Substitutions in a minibinder against a PBP domain-containing protein

An arginine, long and positively charged, stands among the leucines and other nonpolar residues of one helix in the target, a PBP domain-containing protein from bacterium BMS3Abin03. The binder considered here is a helical minibinder of 71 residues. All structures and binding effects described below are computed predictions, and none has been measured.

Target sequence: MKNIKIYRIMIVIFLAFISTNNLYTQIVVIVNSKNPVTSLTLEELERIYTANVVRWESVNDGEEYITLSDYKNKSDVVERFFKTVTGLSHLKIRLEWIGKMLTGEIQHVPNKSATEKDVIEFIASNKGAIGFVNASMINEFPESVKVLKINEKNYTESDYPLR

Starting binder sequence: MSEKARIAYAIIKELTKIGAENAGNPGVARTVEEWKREAYGQLNAEEKRDVDKELEIWLREFRREQRRKRQ

Backbone model:
């Protein structure tokens, strides 16, 4: 009798733990806390990550450049992000950025980080920066890093678009 | 180095990484080589010398790293 109640409680705790582990599929988009942006649509995020929009309208009277963050290494998170946001592979978006550098549309390729922690540190120290990390990293964020809503959805909502 | 040379250097390094990651894809190889030539060709003689000096050092280390990854 008591062992059955303990078993049920442990099942509930285990299911709750599994539910929080399902957050590991979500990709959160992060910016510096001094950036007043709180939400982006997928279309706005696409224009940012394709470097078709290169300035934050809401930062320094529209004078703050967007500084993209990217990764040195391949991962499923990186490929899912670019496929969902741009419809392009990581390879194709990198080639697109280089093409824009050659034409002078942008000055530099995105900042390349080895780890998600390095991305977080880059965002924390750069007011114009934007990056993406797995939602499992949220407990690592300093106060200078904030999470954006995407299509007005928080990453915990079932219809959050970046998975 | 000039700003223009720094940009070309950054482009050539990124293209070199893309080429290594996609070895055996002739379309990628062609694009990488064409765009390296374009970035380098925009430079004057002094800028080319500066980029060549920096690339020599970087490529030596990059090739060493690529060999370690295969082992």
């Amino acid at each position: 009798m008591k062992n059955i109640k303990i078993y049920r409680i442990m099942i509930v705790i285990f299911l709750a733990f599994i539910s929080t582990n399902n957050l590991y599929t979500q990709i959160v988009v992060i910016v510096n806390s001094k950036n007043p942006v709180t939400s982006l649509t997928l279309e706005e995020l696409e224009r940012i990550y394709t470097a078709n929009v290169v300035r934050w309208e809401s930062v320094n009277d529209g004078e703050e450049y967007i500084t993209l963050s990217d990764y040195k290494n391949k991962s499923d998170v990186v490929e899912r992000f670019f496929k969902t946001v741009t419809g392009l592979s990581h390879l194709k978006i990198r080639l697109e950025w280089i093409g824009k550098m050659l034409t002078g549309e942008i000055q530099h390729v995105p900042n390349k980080s080895a780890t998600e922690k390095d991305v977080i540190e880059f965002i924390a120290s750069n007011k114009g920066a934007i990056g993406f990390v797995n939602a499992s990293m949220i407990n690592e964020f300093p106060e200078s890093v904030k999470v954006l809503k995407i299509n007005e959805k928080n990453y915990t909502e079932s219809d959050y678009p970046l998975r | 180095m000039s700003e223009k040379a720094r940009i070309a250097y950054a482009i050539i390094k990124e293209l070199t990484k893309i080429g290594a990651e996609n070895a055996g894809n002739p379309g990628v190889a062609r694009t990488v080589e064409e765009w390296k030539r374009e970035a380098y060709g925009q430079l004057n003689a002094e800028e080319k010398r500066d980029v060549d000096k920096e690339l020599e050092i970087w490529l030596r280390e990059f090739r060493r790293e690529q060999r370690r990854k295969r082992q």

The arginine is target R94. The starting design cannot be placed on the target with confidence, and it serves as the initial running best. Each mutant carries substitutions in the binder and is built from, and compared with, the running best.

(1) E14Q with L15F is predicted to weaken binding. The pair removes a negative charge from the binder's first helix and enlarges the hydrophobic side chain next to it. Neither the starting design nor the mutant has a reliable placement, so contacts cannot explain the difference. The starting design is retained.

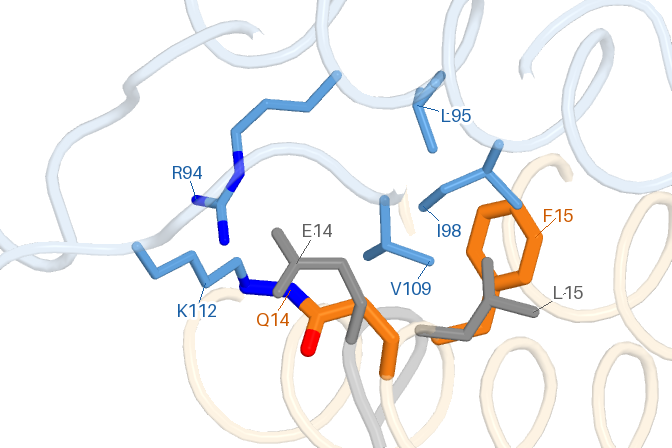
Binder substitutions E14Q and L15F, with old side chains in gray, new ones in orange, and target R94, L95, I98, V109 and K112 in blue. Here and below, any dashes link polar atoms that lie close in one sampled model; the discussion ignores those that don't recur across predictions.

(2) If I7T and Y40W are introduced, the prediction is a large improvement in binding. The binder now takes up a defined position, in which T7, on the first helix, grazes target M101 and Q107, while W40, on the second, makes no consistent contact. Such sparse contacts do not explain the gain. An effect on the binder's own packing is possible, but neither substitution can be credited alone. Both are carried forward.

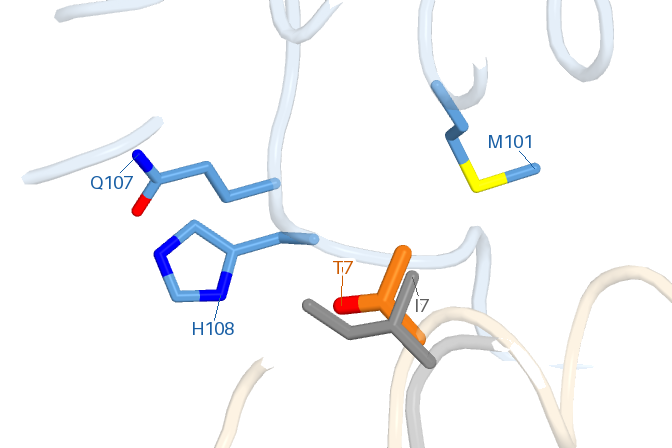
Binder substitution I7T beside target M101, Q107 and H108.

(3) For E14I with E38M, the computed result is severely impaired binding. In the running best, binder E14 forms salt bridges with target R94 and K112 and rests against I98, while binder E38, on the second helix, lies against target L102. The mutant loses its defined placement and is discarded. Isoleucine cannot pair with basic residues, which is a plausible cause, although E38M may contribute.

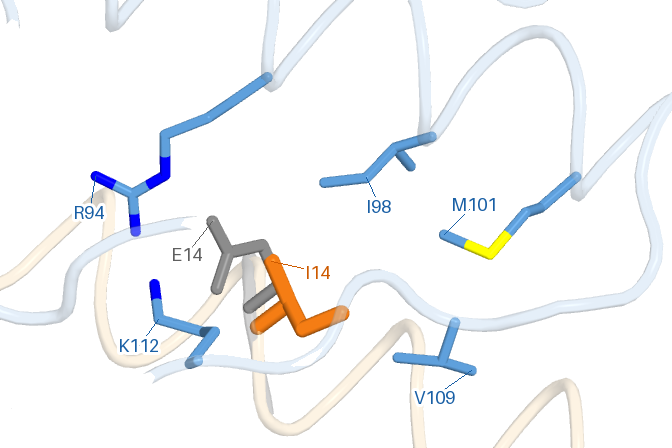
Binder substitution E14I among target R94, I98, M101, V109 and K112.

(4) The mutant with I18V and A39Y looks, as modelled, like a far worse binder than the running best. Before the change, I18 on the first helix nestles against target L91, R94 and L95, and A39 on the second just reaches target L102. Afterwards no dependable arrangement emerges. Valine may leave a gap and tyrosine may crowd the interface, but this mutant cannot separate the effects. Neither is kept.

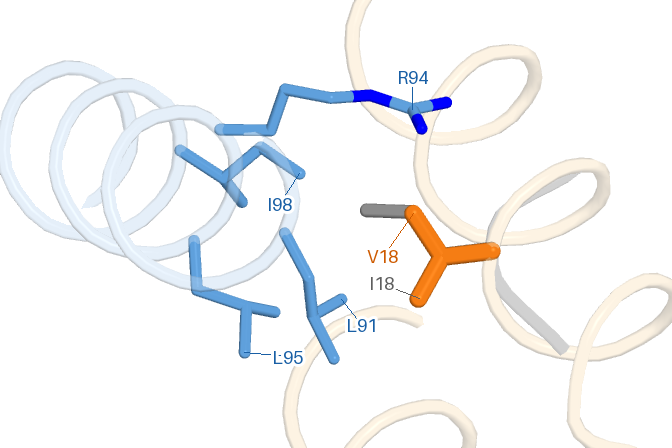
Binder substitution I18V, overlaid on the earlier design's pose, with target L91, R94, L95 and I98.

(5) E3D is expected to weaken binding. Binder E3, near the beginning of the first helix, brushes target loop residue Q107, whereas aspartate, with the same charge and one methylene fewer, has no lasting contact. Reach may matter, although so faint a contact is a thin explanation. E3 stays.

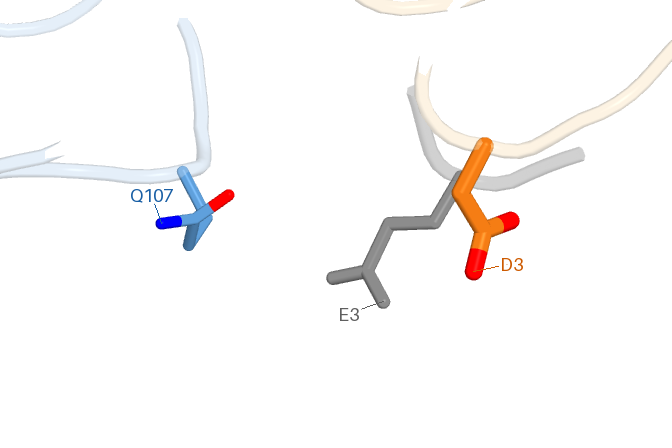
Binder substitution E3D and target Q107.

(6) If I18L is introduced, predicted binding falls sharply. The isoleucine sits against target L91, R94 and L95, but with leucine the binder can no longer be positioned reliably. These side chains have the same size and similar hydrophobicity, so shape is the likely distinction: branching close to the backbone may fit this surface better than branching farther out. I18 is retained.

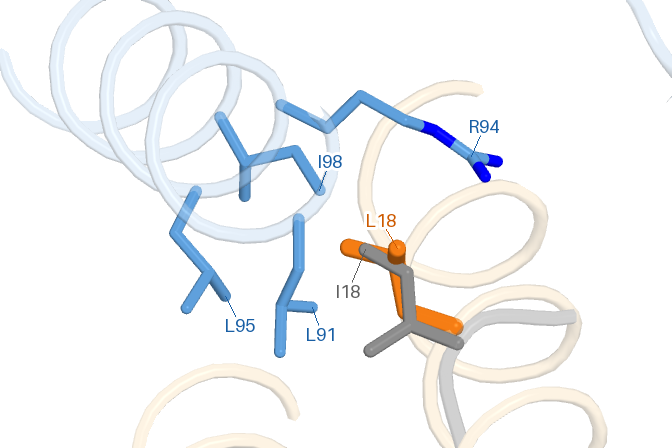
Binder substitution I18L with target L91, R94, L95 and I98.

(7) Modelling W35M with Q42Y gives greatly impaired binding. Both positions lie on the binder's second helix, where W35 covers target L95, I98, G99 and L102, and Q42 forms a hydrogen bond to the backbone of target L102. The mutant has no trustworthy placement and is set aside. Because glycine lacks a side chain, target G99 probably leaves a hollow that a flat ring fills better than methionine, though the share due to Q42Y is unknown.

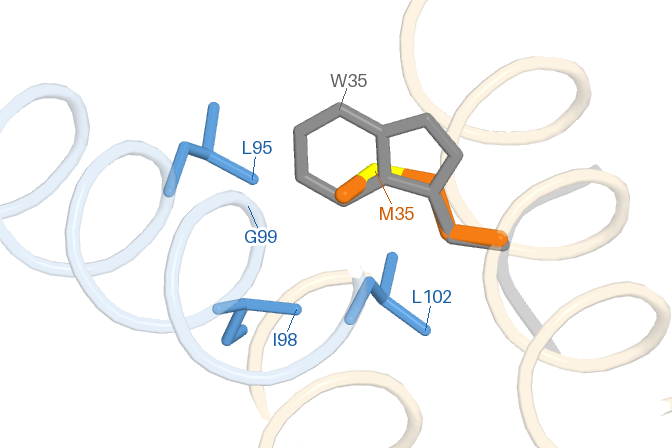
Binder substitution W35M, overlaid on the earlier design's pose, with target L95, I98, G99 and L102.

(8) The T31I mutant appears in prediction to be a far better binder than the running best. On the second helix, threonine and isoleucine alike make only glancing contact with target L95, so the contacts do not account for the gain. Replacing a hydroxyl with hydrocarbon may suit the nonpolar surroundings or steady the helix that bears binder W35. T31I joins I7T and Y40W in the running best.

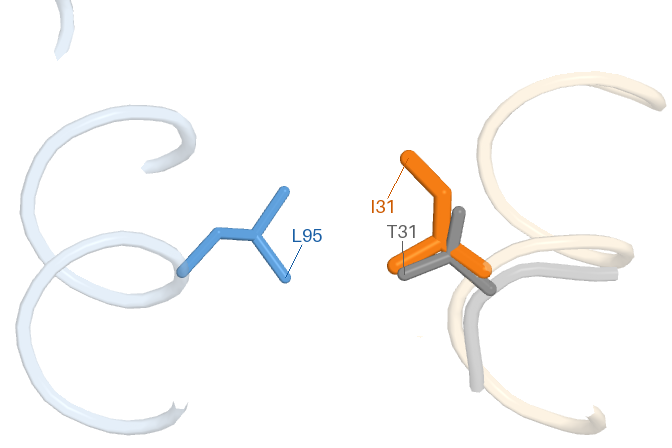
Binder substitution T31I next to target L95.

(9) K17E with E38Q improves predicted binding. Binder K17, on the first helix, lies at the fringe of target R94, a like charge, whereas E17 forms a salt bridge with target K112. Binder Q38 rests on target L102 just as the glutamate does. Better charge complementarity at position 17 is the natural inference, although the pair is tested only together. Both substitutions are carried forward.

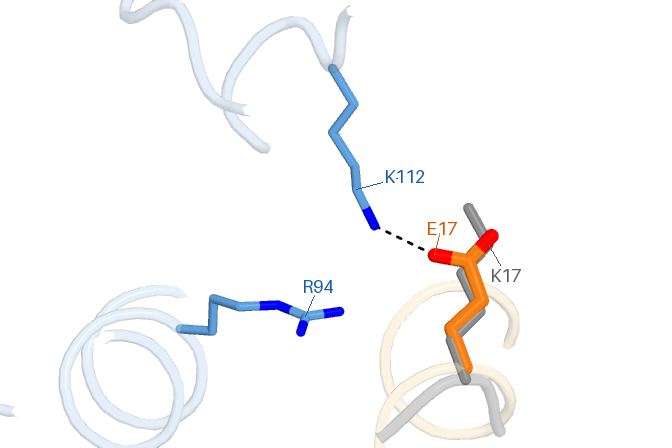
Binder substitution K17E with target R94 and K112.

(10) If I11M and Q42A are introduced, computed binding stays about the same. Binder I11, on the first helix, contacts target M101 and L102, and methionine extends this to I98. Alanine at position 42 gives up the hydrogen bond to the target L102 backbone, while binder N22 comes to rest on target L91. Gains and losses may cancel, or both may be small. The running best is unchanged.

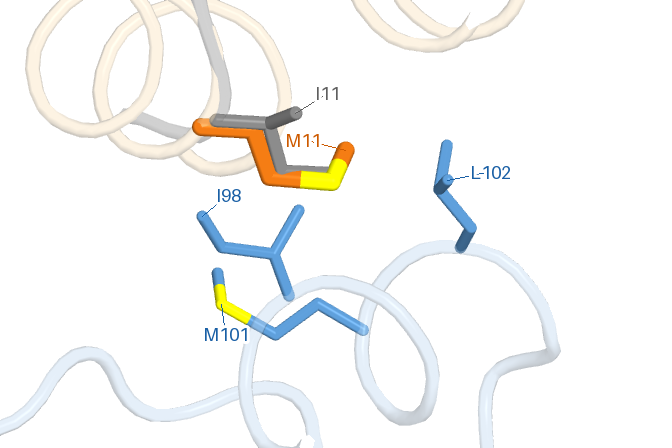
Binder substitution I11M beside target I98, M101 and L102.

(11) The prediction for E14T is impaired binding. Threonine preserves the contact with target I98 and forms a hydrogen bond to K112, but the salt bridges from this position to target R94 and K112 disappear. Elsewhere, binder E17 pairs with target R94, and binder E21 leans on target K74. These adjustments apparently cannot replace a carboxylate that reaches both basic residues, and E14 is kept.

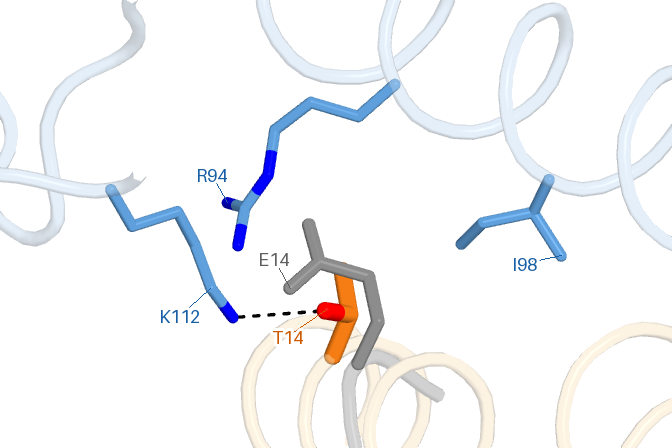
Binder substitution E14T with target R94, I98 and K112.

(12) The mutant bearing E21Q and V28N is modelled as a worse binder than the running best. The salt bridge from first-helix E21 to target R94 becomes a hydrogen bond from a neutral amide. On the second helix, V28 skims target L91, and asparagine skims both L91 and L95; binder N22 also gains contact with target L91. The lost charge, a polar group beside leucines, or both could be responsible. Neither substitution is adopted.

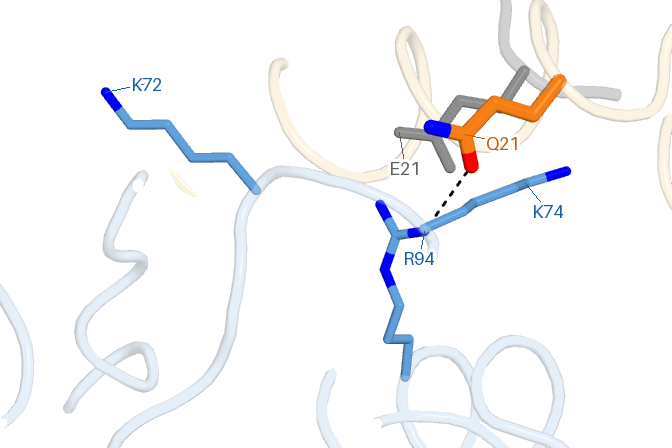
Binder substitution E21Q with target K72, K74 and R94.

(13) W35Y with A45P has essentially no effect on predicted binding. Tyrosine still covers target I98, G99 and L102 but gives up L95, against which binder I31 now settles. Position 45, on the third helix, has no persistent target contact as either alanine or proline. A smaller aromatic ring thus seems tolerable at position 35, perhaps because I31 compensates. The running best keeps W35 and A45.

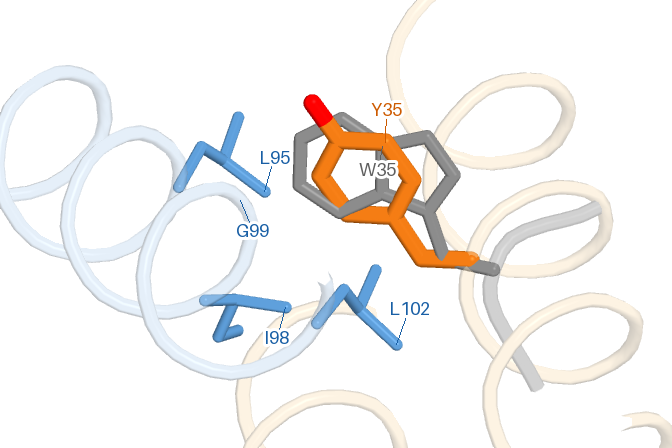
Binder substitution W35Y with target L95, I98, G99 and L102.

(14) If E14K and V28I are introduced, the expected result is a large loss of binding. Lysine puts a positive charge where binder E14 pairs with target R94 and K112, while V28I enlarges a residue only marginally in contact with target L91. The mutant cannot be docked with confidence and is dropped. Electrostatic repulsion is the likelier cause, given the cost of E14T, although V28I is not tested alone.

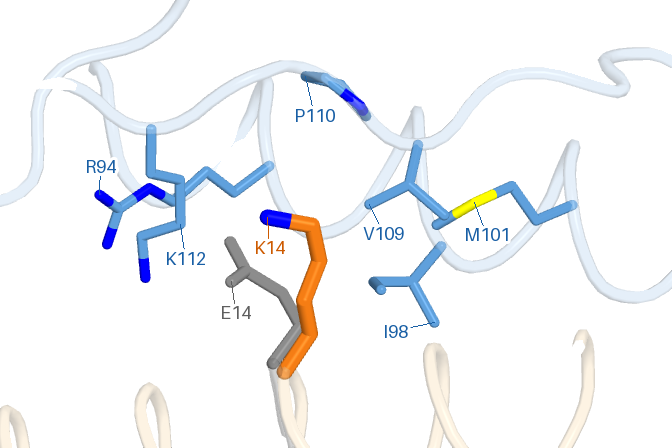
Binder substitution E14K among target R94, I98, M101, V109, P110 and K112.

(15) For A39I, the model returns weaker binding. Isoleucine presses on target L102, which alanine scarcely reaches, and binder N22 gains contact with target L91, but binder Q42 loses its hydrogen bond to the L102 backbone. That bond is also absent from mutant 10 at no net cost, so its loss here may signal a broader displacement by the added bulk. A39 remains.

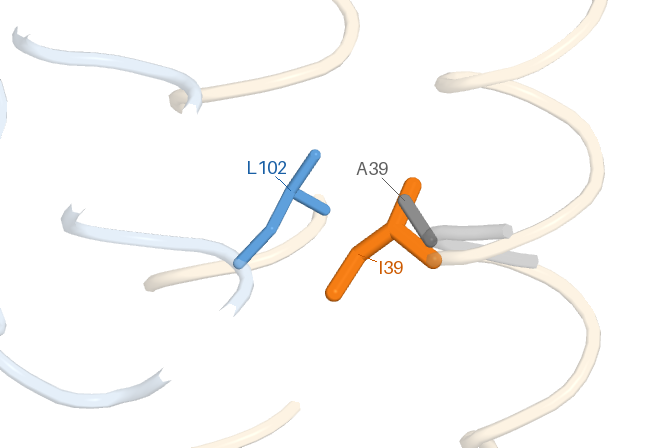
Binder substitution A39I and target L102.

(16) The mutant combining E14T and Q42L looks computationally like a poorer binder than the running best. T14 again touches target I98 and offers K112 a hydrogen bond, in place of the salt bridges to R94 and K112. Binder L42 only brushes target L102, and its side chain cannot bond to the backbone. E14T alone gives a comparable decline, so no clear additional cost attaches to Q42L. Neither is carried forward.

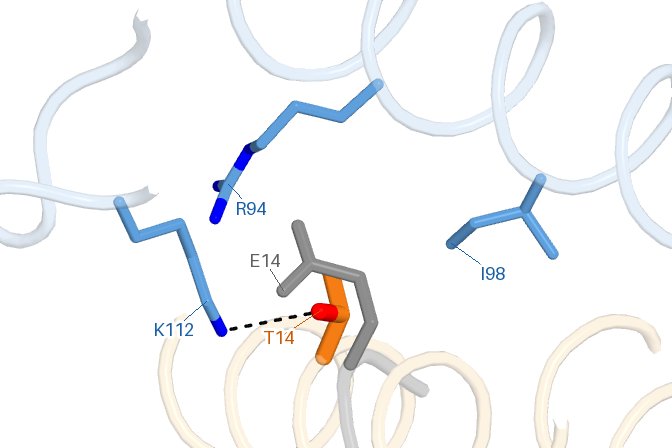
Binder substitution E14T alongside target R94, I98 and K112.

(17) A39Y is predicted to weaken binding greatly. Unlike alanine, with its slight touch on target L102, tyrosine lies against target M101 and L102 and forms hydrogen bonds to the backbone of I98 and L102. Binder N22 also meets target L91. However, binder I11 and Q42 both lose their hold on target L102. As with A39I, a larger residue seems to make its contacts at the expense of its neighbours' fit, which may also contribute to the result for mutant 4. Alanine is retained.

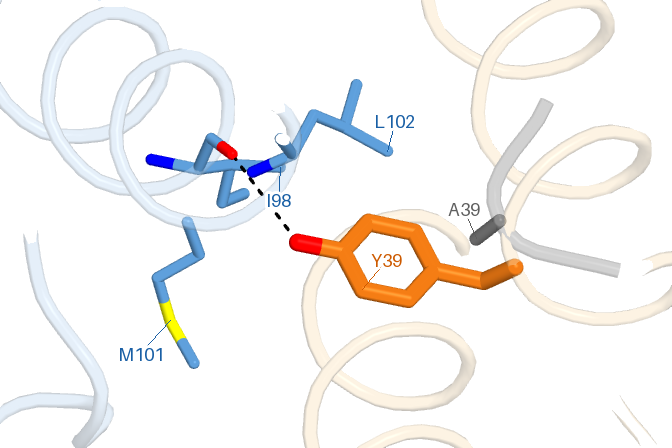
Binder substitution A39Y with target I98, M101 and L102.

(18) If E17K and Q42Y are introduced, the computed verdict is impaired binding. Restoring lysine exchanges the salt bridge with target K112 for a passing contact with R94. Tyrosine at position 42 loses the bond to the target L102 backbone and finds no stable partner, although binder N22 gains contact with target L91. The result agrees with a preference for an acid at position 17 without isolating it, and the mutant is not kept.

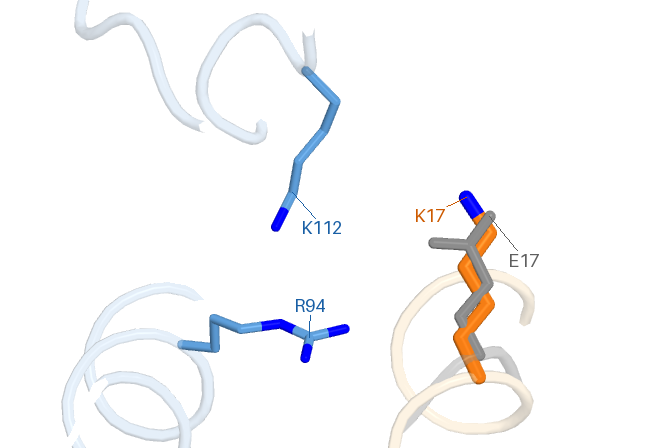
Binder substitution E17K with target R94 and K112.

The best design overall is mutant 9, which accumulates I7T, K17E, T31I, E38Q and Y40W. It is predicted to bind far better than the starting design, and its interface is modelled with confidence.

Final binder sequence: MSEKARTAYAIIKELTEIGAENAGNPGVARIVEEWKRQAWGQLNAEEKRDVDKELEIWLREFRREQRRKRQ

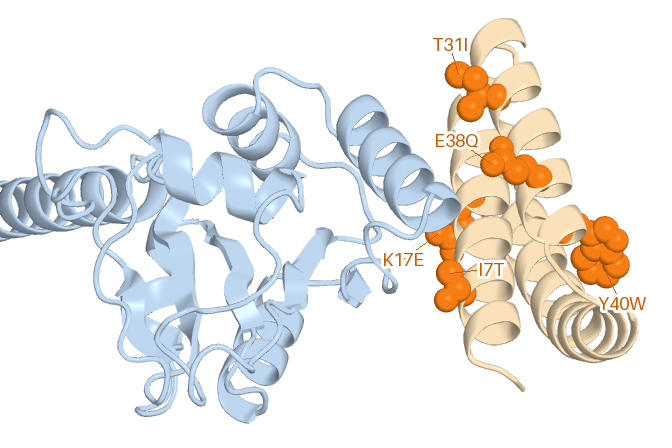
The final complex, with the target in pale blue, the binder in pale orange, and side chains that differ from the start as orange spheres.

The predictions favor a binder that meets target R94 and K112 with acidic side chains. On the first helix, E14 pairs with both, E17 with K112 and E21 with R94. The evidence is firmest for E14, since the others change only in pairs. The target's nonpolar stretch from L91 to L102 is met by binder I11, L15 and I18 and by an aromatic ring at position 35, where tryptophan and tyrosine both appear acceptable. Binder Q38 and Q42 complete the contact with target L102, although the hydrogen bond from Q42 seems dispensable in some settings. Isoleucine at binder position 31 and the pairing of T7 with W40 are strongly favored despite little direct contact.

The predictions disfavor removing or reversing the charge at binder position 14, exchanging I18 even for leucine, shortening E3 and enlarging A39. Position 39 is best left small, because the bulkier residues tried there add contacts yet lower predicted binding.